Side-chain substitutions in a minibinder against a bacterial RlpA-like barrel

A surface built largely from loops poses a mixed chemical problem: exposed backbone and polar side chains need hydrogen-bond partners, while the nonpolar groups between them need cover. The target here, a bacterial RlpA-like protein double-psi beta-barrel domain-containing protein, presents such a surface to a 90-residue minibinder. All structures and outcomes described are model predictions, and none comes from experiment.

Target sequence: MTKSTLVLATAALFLGASATQSQAQSRSGRAAYNLPSRHMTTAARYEPIGSILKVTNPHTGKTITVRVDGRGPYNGNRILDLSTGSFKALYGSLGRGVGPVKYTVIKRGK

Starting binder sequence: GVGDLDPDDAYVFMRNHLRGLENAVENGDSDAVKNQYLARIPDFKILLNNKNFRDSLTPEKKETLLRLARRMAEYYPDKFAELIKMVEAA

Folding the sequences together gives this model.
């Protein structure tokens, strides 16, 4: 009886952790930049203006928080157009022009 | 604003937008042409009016910007005429 109780508790912990992660809206694609600004902002293809995104460079794990202040881009697998400040924070420089990105939605806009 | 960019970042910003405009034109991406690339021409003029940015332009960087701007003037001569003169004078 004691061994079966321990196994059930272990399984429940793993299932609980997995279920929690499925609630966050997340997306992967590419990011570019357009607007020259130090503000931590982006245009977003899928997210309403006012959304708050946790944005990650999947190659380095660098993560930033940005506010959606515009819509687009709408071509290819580009999902964000970051401000220049956000792009530099995420990738270290503007030189690459376009980079891999993933994000989760912290707060959805209206 | 472009005032947030140091001179090396400002050069990369301008160069990459001019290249991106060419690609958007060739791909028929009229939304990006209008709203992303042509919309930045006023920012390029602000950069070229900045002495620190002009002083940062090596002959190689200036030649690259001239080549790209002249290429875009083949599509939009009126939109790029002043910009070309400003790069030549920089």
């Amino acid at each position: 009886m004691t061994k079966s109780t321990l196994v059930l508790a272990t399984a429940a912990l793993f299932l609980g952790a997995s279920a929690t992660q499925s609630q966050a809206q997340s997306r992967s694609g590419r990011a570019a930049y357009n607007l020259p600004s130090r503000h931590m902002t982006t245009a977003a293809r899928y997210e309403p203006i006012g959304s708050i995104l946790k944005v990650t460079n999947p190659h380095t794990g660098k993560t930033i928080t940005v506010r959606v202040d515009g819509r687009g881009p709408y071509n290819g697998n580009r999902i964000l157009d970051l401000s220049t400040g956000s792009f530099k924070a995420l990738y270290g420089s503007l030189g690459r022009g376009v980079g891999p990105v993933k994000y989760t939605v912290i707060k959805r806009g209206k | 604003g472009v005032g947030d960019l140091d001179p090396d970042d400002a050069y990369v910003f301008m160069r990459n937008h001019l290249r991106g405009l060419e690609n958007a034109v060739e791909n028929g991406d009229s939304d990006a042409v209008k709203n992303q690339y042509l919309a930045r021409i006023p920012d390029f003029k602000i950069l070229l009016n900045n002495k620190n940015f002009r002083d940062s332009l090596t002959p190689e960087k200036k030649e690259t910007l001239l080549r790209l701007a002249r290429r875009m003037a083949e599509y939009y001569p009126d939109k790029f005429a002043e910009l070309i003169k400003m790069v030549e004078a920089a």

The starting binder meets the target with its N-terminal loop, its first two helices and the loop between them. Every substitution is in the binder, and each trial is made on and compared with the template, the best design up to that point.

Trial 1, Gln36→Lys/Asp43→Gln in helix 2, is predicted to diminish binding. In the template, Gln36 lies against target Asn34 and hydrogen-bonds to target Arg78, while Asp43 only grazes target Pro36. The variant has no reliable placement on the target, so the two effects cannot be separated.

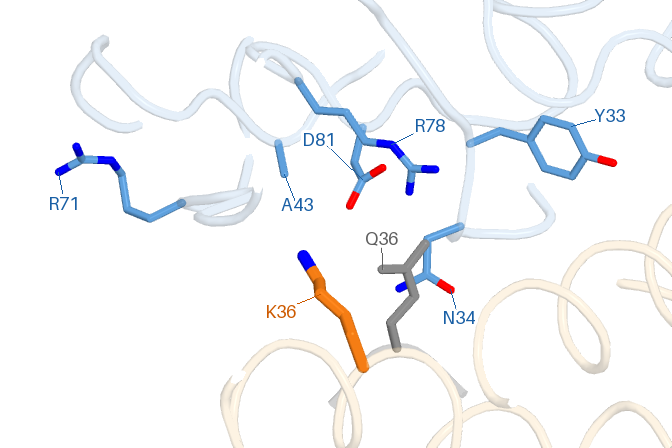
Gln36→Lys near target Asn34, Arg78 and Asp81, with the old side chain gray, the new one orange and target residues blue. In every panel, a dashed line is a polar contact in that particular model; only those that persist from model to model count as bonds in the text.

In trial 2, Asp6→Pro is far inferior by the score, and the binding mode becomes uncertain. This loop residue hardly reaches target Lys88, so its contacts do not explain the result. Proline may restrict the loop in an unsuitable way.

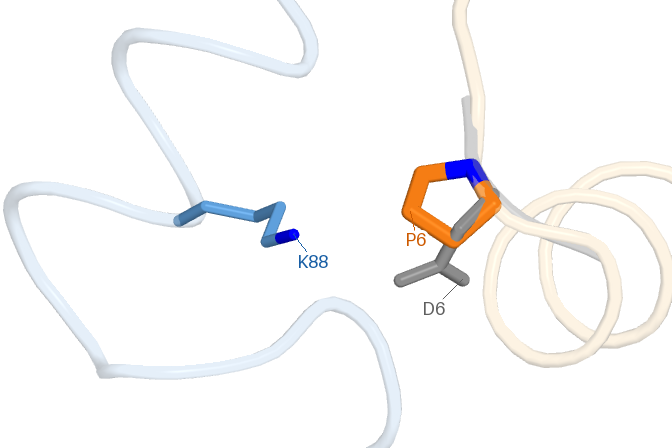
Asp6→Pro beside target Lys88, with the variant laid onto the template's pose.

His17→Phe, in trial 3, makes the design much less likely to bind, by the model. His17, in helix 1, rests on target Tyr33 and Asn34 and hydrogen-bonds to the latter. No dependable complex emerges with phenylalanine, whose larger ring may crowd this spot.

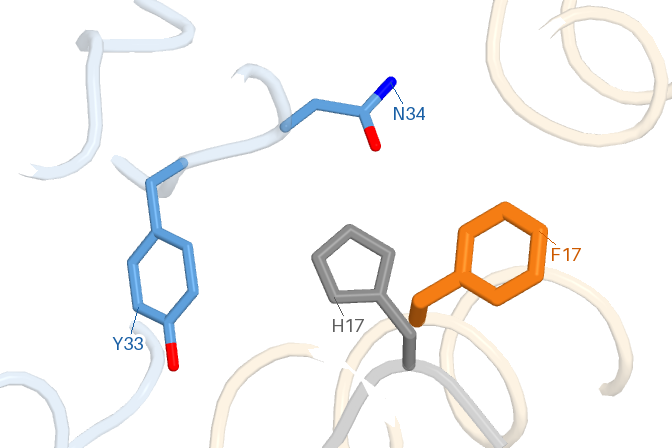
His17→Phe beside target Tyr33 and Asn34.

Trial 4, Arg40→Asp/Asp43→Val, is predicted to diminish binding sharply, leaving the arrangement of the chains unresolved. Arg40, in helix 2, hydrogen-bonds to target Asn34, a role that short, negative aspartate is poorly suited to fill. The valine may also contribute.

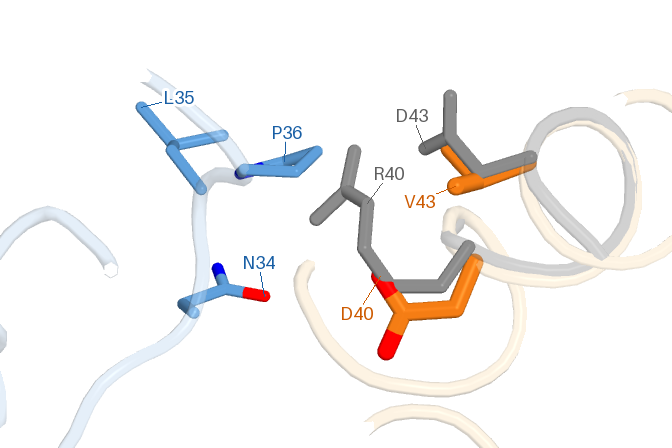
Arg40→Asp/Asp43→Val near target Asn34 and Pro36, superposed on the template's pose.

Trial 5 combines Leu5→Tyr/Val12→Leu/Tyr37→Leu/Arg40→Lys and is inferior by the score. Leu5 normally covers target Pro36 and Thr84, Val12 meets target Leu94, and Tyr37 brushes target Arg78. Two nonpolar contact residues grow while Arg40 loses its guanidinium group, and without a credible docked structure none can be singled out.

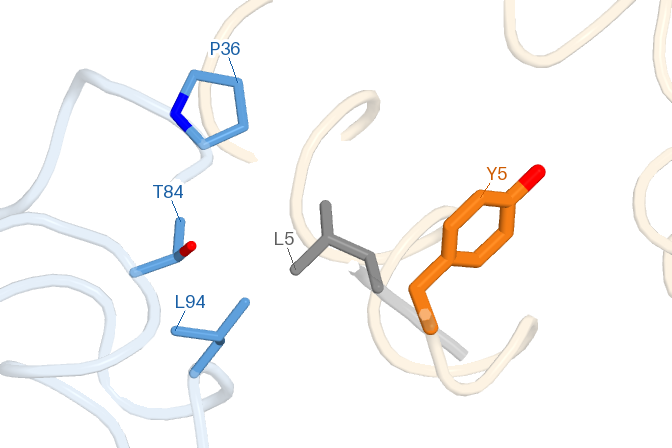
Leu5→Tyr near target Pro36, Thr84 and Leu94, overlaid on the template's pose.

With Gly3→Leu/Arg40→Ile, trial 6 is far less likely to bind, by the model, which cannot place it with confidence. Isoleucine cannot supply the side-chain hydrogen bond from Arg40 to target Asn34. Gly3 has no lasting contact, but replacing it could cost the loop useful flexibility.

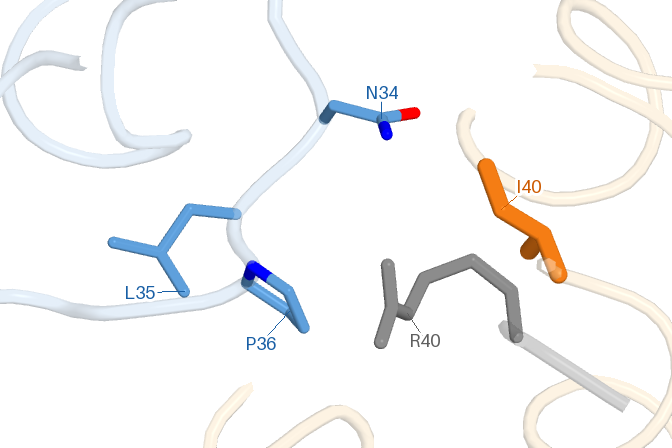
Arg40→Ile near target Asn34, Leu35 and Pro36.

His17→Tyr, in trial 7, is predicted to diminish binding greatly and yields no settled complex. Tyrosine can hydrogen-bond, yet it fares like phenylalanine. This suggests that a six-membered ring fits poorly against target Tyr33 and Asn34, with or without a hydroxyl.

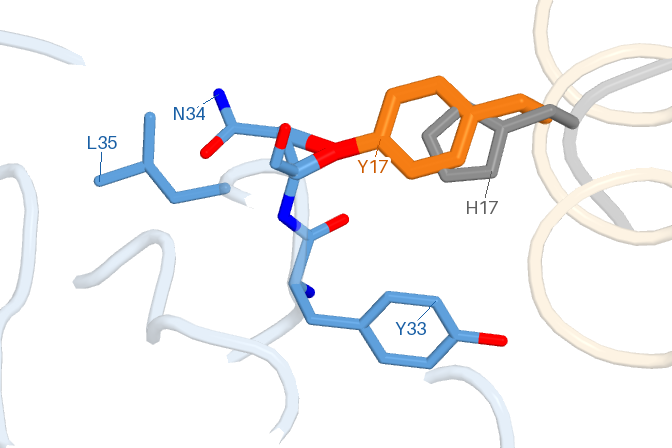
His17→Tyr beside target Tyr33, Asn34 and Leu35.

In trial 8, Asn16→His is predicted to boost binding. Asn16, in helix 1, offers only a hydrogen bond to target Tyr33. Histidine bonds to the backbone of that residue and also lies against target Tyr33 and Gly97, so its compact ring probably helps by adding surface contact to a polar anchor. This variant becomes the template.

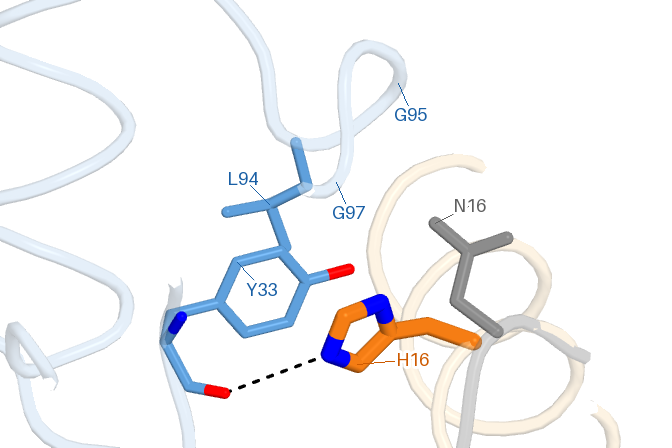
Asn16→His among target Tyr33, Leu94, Gly95 and Gly97.

Trial 9, His16→Tyr/Tyr37→Ile, is far inferior by the score, and its position on the target is uncertain. Tyrosine lacks the ring nitrogens available to His16 for bonding to the target Tyr33 backbone, and may be too long. The simultaneous loss of Tyr37, near target Arg78, prevents a firm assignment.

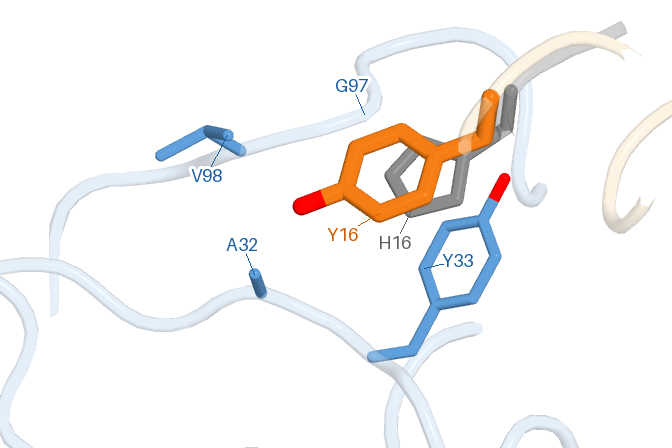
His16→Tyr near target Ala32, Tyr33 and Gly97.

Asp9→Arg/Val12→Ile/Arg40→Lys/Asp43→Leu leaves trial 10 much less likely to bind, by the model. Asp9, in helix 1, touches target Leu94 and forms a salt bridge with target Lys88, which arginine would be expected to repel. That is one plausible cause, but the contacts of Val12 and Arg40 are also at stake, and no trustworthy structure is available.

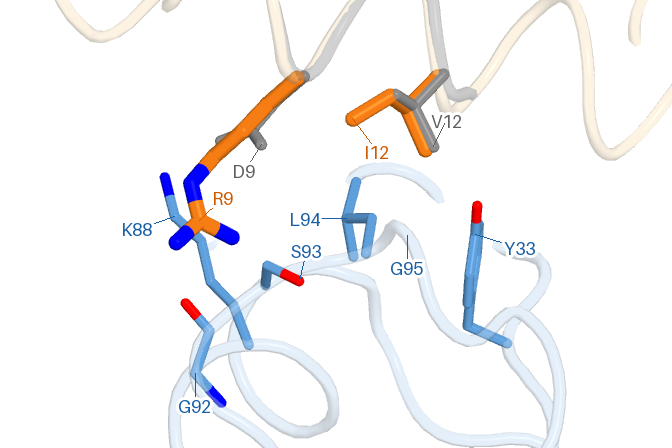
Asp9→Arg/Val12→Ile near target Lys88 and Leu94, laid onto the template's pose.

Trial 11, Asp4→Glu/Asp6→Val/His17→Asp/Asn35→Lys, is predicted to diminish binding severely. Asp4 engages target Arg38 through packing, a salt bridge and a hydrogen bond to its backbone; glutamate keeps the charge but changes the reach. Aspartate at 17 offers less surface to target Tyr33 and Asn34, while Asp6 and Asn35 make little or no contact. The complex is too poorly defined to apportion the loss.

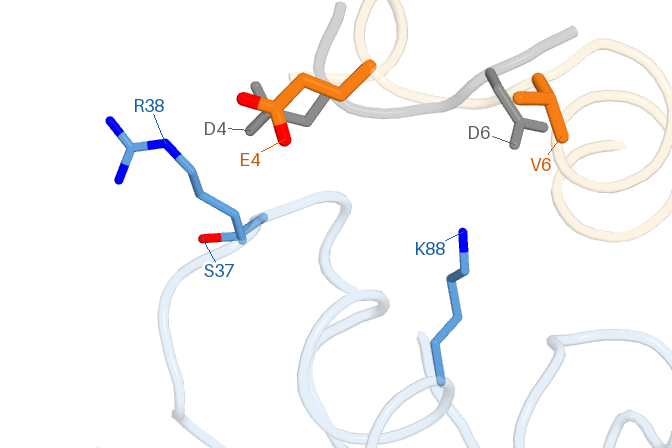
Asp4→Glu/Asp6→Val near target Ser37, Arg38 and Lys88.

In trial 12, Asp4→Ser/Leu5→Ile/Phe13→Arg/Arg40→Ile is far inferior by the score, with no clear binding mode. Phe13, in helix 1, covers target Tyr33, Pro36 and Thr84, a largely nonpolar patch that probably suits a charged side chain badly. The other substitutions alter the residues facing target Arg38, Thr84 and Asn34, so the cause may be shared.

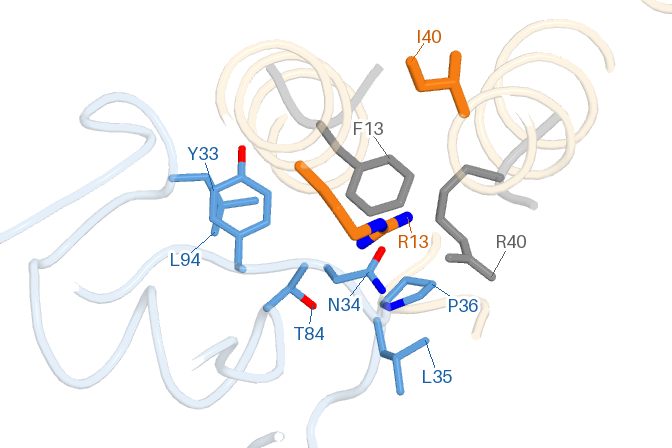
Phe13→Arg/Arg40→Ile near target Tyr33, Asn34, Pro36 and Thr84, superposed on the template's pose.

Trial 13, Gly1→Ser/Asp4→Ser/Gln36→Lys/Arg40→Leu, is far less likely to bind, by the model, and cannot be docked reliably. Gly1 bonds to target Pro36 through backbone atoms, which serine retains. Likelier liabilities are the loss of the charge facing target Arg38 and the replacement of Gln36 and Arg40, both beside target Asn34.

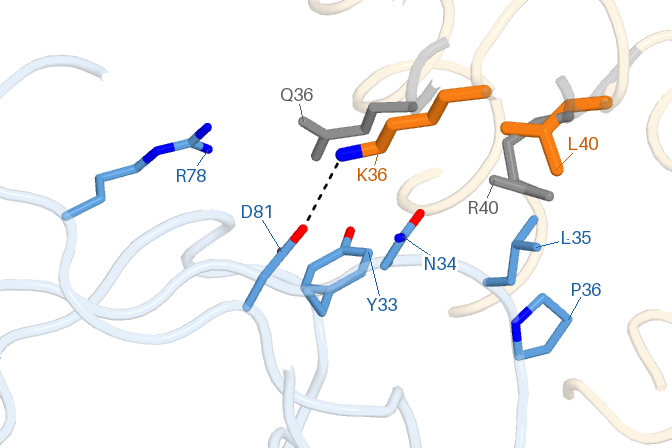
Gln36→Lys/Arg40→Leu near target Asn34, Arg78 and Asp81.

Phe13→Leu/Arg40→Met, in trial 14, is predicted to diminish binding substantially, and the interface is left undefined. Leucine is nonpolar but lacks the flat ring that spans target Tyr33, Pro36 and Thr84. Methionine keeps much of arginine's length without its donors for target Asn34. Either change could be responsible.

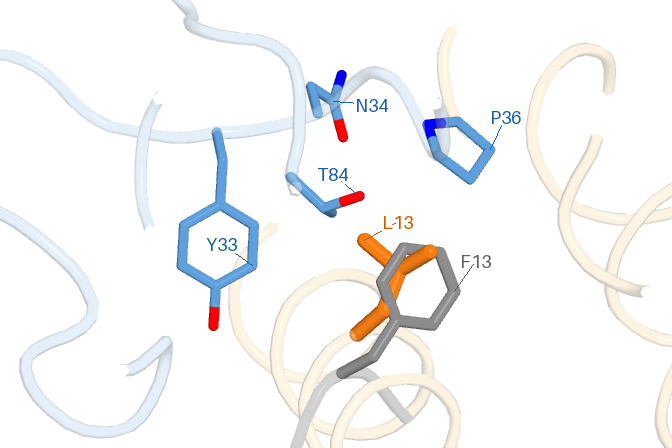
Phe13→Leu among target Tyr33, Asn34, Pro36 and Thr84.

Trial 15, Phe13→Tyr/Asp29→Gly, is about level with the template by the score. Tyr13 keeps the ring contacts with target Tyr33, Pro36 and Thr84 and adds a hydrogen bond to the target Asn34 backbone. Gly29, in the connecting loop, gives up a hydrogen bond to target Asn75, and Arg40 loses its own to target Asn34. Meanwhile, binder Leu5 and Val33 gain contact with target Pro36 and Asn75, respectively. These changes may offset one another, and the template is retained.

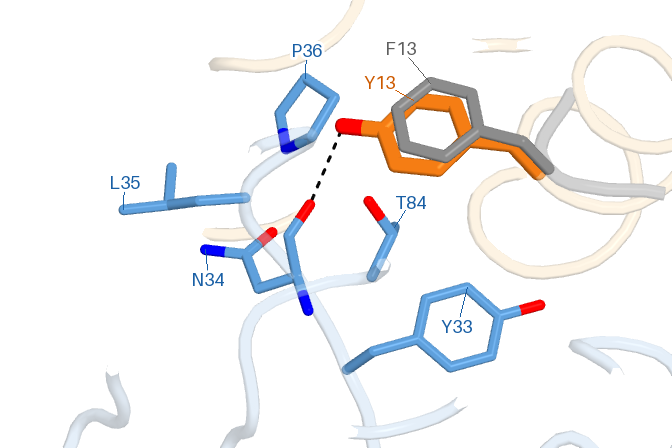
Phe13→Tyr among target Tyr33, Asn34, Pro36 and Thr84.

In trial 16, Leu5→Gln is far inferior by the score. Leu5 sits on target Thr84, whereas polar glutamine merely skims target Pro36. Gly1 also loses its backbone bond to target Pro36, and Asp4 its salt bridge to target Arg38. The leucine therefore appears to hold the N-terminal loop in position for its neighbors.

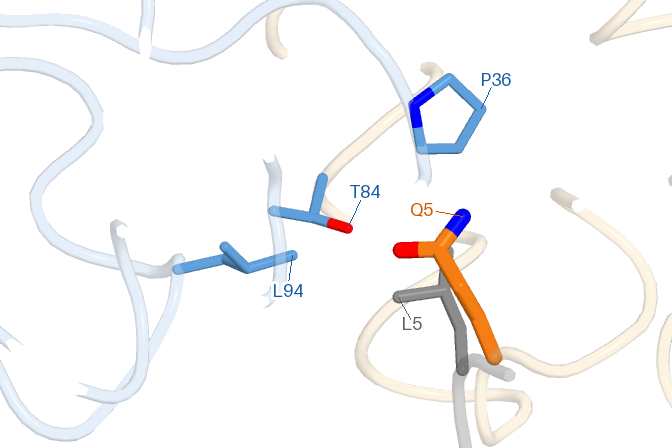
Leu5→Gln near target Pro36, Thr84 and Leu94.

Trial 17, Asp4→Met/Gln36→Arg, is predicted to boost binding greatly. Met4 still lies along target Arg38 but forfeits the salt bridge and hydrogen bond. Arg36 keeps glutamine's contact with target Asn34 and adds a salt bridge to target Asp81. Binder Val33 now packs against target Tyr74 and Asn75, and Arg40 against target Asn34. The new charge pair is a plausible source of the gain, though it is not tested alone. Both substitutions enter the template.

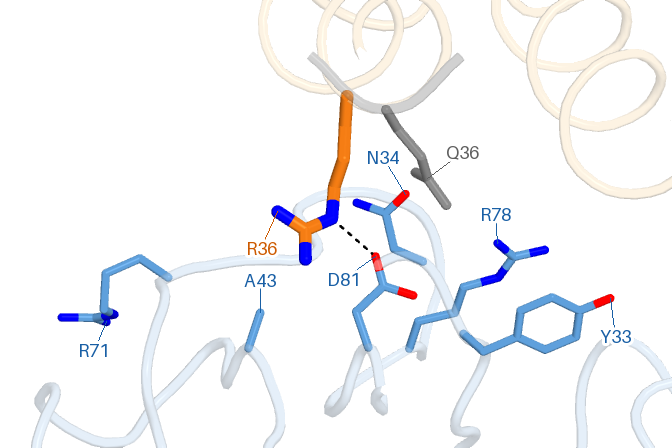
Gln36→Arg near target Asn34, Arg71, Arg78 and Asp81.

The reversion His16→Asn makes trial 18 much less likely to bind, by the model. Asparagine still hydrogen-bonds to target Tyr33 but loses the packing on that residue and on target Gly97. The binder shifts, Val33 leaves target Tyr74 and Asn75, and Tyr37 loses a hydrogen bond to target Arg78. His16 thus seems to help seat helix 2 as well as its own helix.

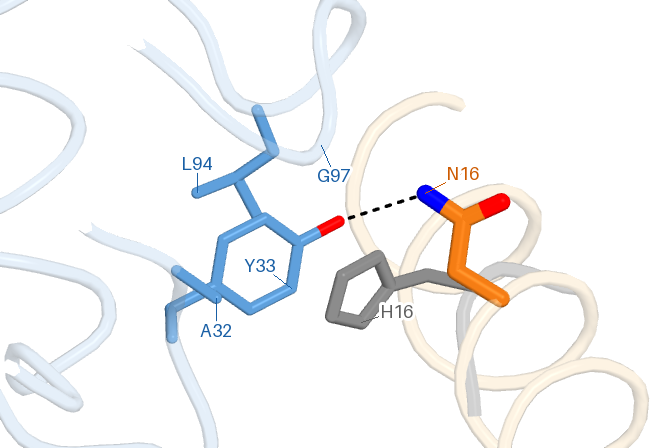
His16→Asn near target Ala32, Tyr33, Leu94 and Gly97.

Trial 19, Gly1→Ser/Val2→Pro/Met4→Asp/His17→Ile, is superior by the score. Ser1 preserves the backbone bond to target Pro36, and Pro2 packs there as valine did. Asp4 restores the salt bridge and backbone hydrogen bond to target Arg38. Ile17 touches target Asn34 without histidine's hydrogen bond or its contact with target Tyr33, so neither appears essential. Leu5 regains target Pro36 and Thr84, and Arg36 trades packing on target Asn34 for a backbone hydrogen bond. A better-seated loop may explain the gain, but no substitution is isolated. All four are kept.

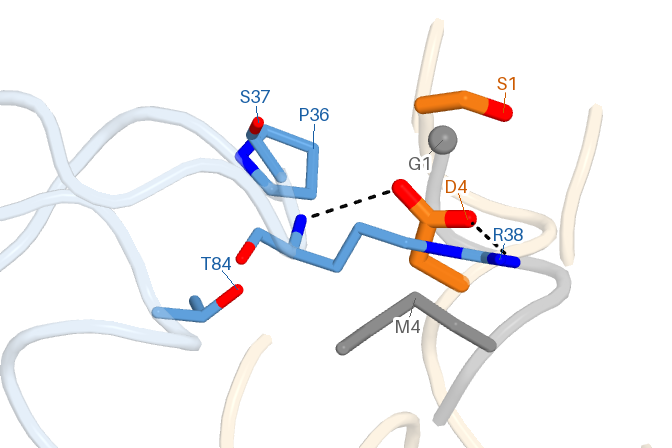
Met4→Asp/Gly1→Ser near target Pro36, Ser37, Arg38 and Thr84.

The design from trial 19 is the best overall, far superior to the start by the score, and its interface is predicted with confidence. It differs from the start by Gly1→Ser/Val2→Pro/Asn16→His/His17→Ile/Gln36→Arg.

Final binder sequence: SPGDLDPDDAYVFMRHILRGLENAVENGDSDAVKNRYLARIPDFKILLNNKNFRDSLTPEKKETLLRLARRMAEYYPDKFAELIKMVEAA

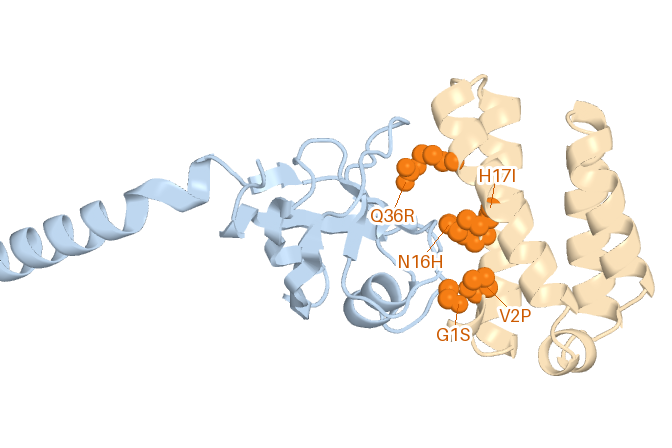
The final complex, with the target pale blue, the binder pale orange and the side chains that differ from the start as orange spheres.

The predictions favor a binder that surrounds the target segment from Tyr33 to Arg38. The clearest preferences are for histidine at binder position 16, bonded to the target Tyr33 backbone and lying against target Gly97, and for nonpolar leucine at 5, over target Pro36 and Thr84. Combined substitutions support an aromatic ring at 13, and compact nonpolar residues serve at 12, 17 and 33, facing target Leu94, Asn34 and the Tyr74–Asn75 pair, respectively.

Around this core, the favored design pairs charges: binder Arg36 with target Asp81, Asp9 with target Lys88, and Asp4 with target Arg38, although methionine is tolerated at 4 alongside Arg36. Binder Tyr37 hydrogen-bonds to target Arg78, and Arg40 to target Asn34. Every variant replacing Arg40 is predicted to bind less well, though always with other substitutions present. The predictions most directly disfavor glutamine at 5, proline at 6, asparagine in place of histidine at 16, and phenylalanine or tyrosine at 17.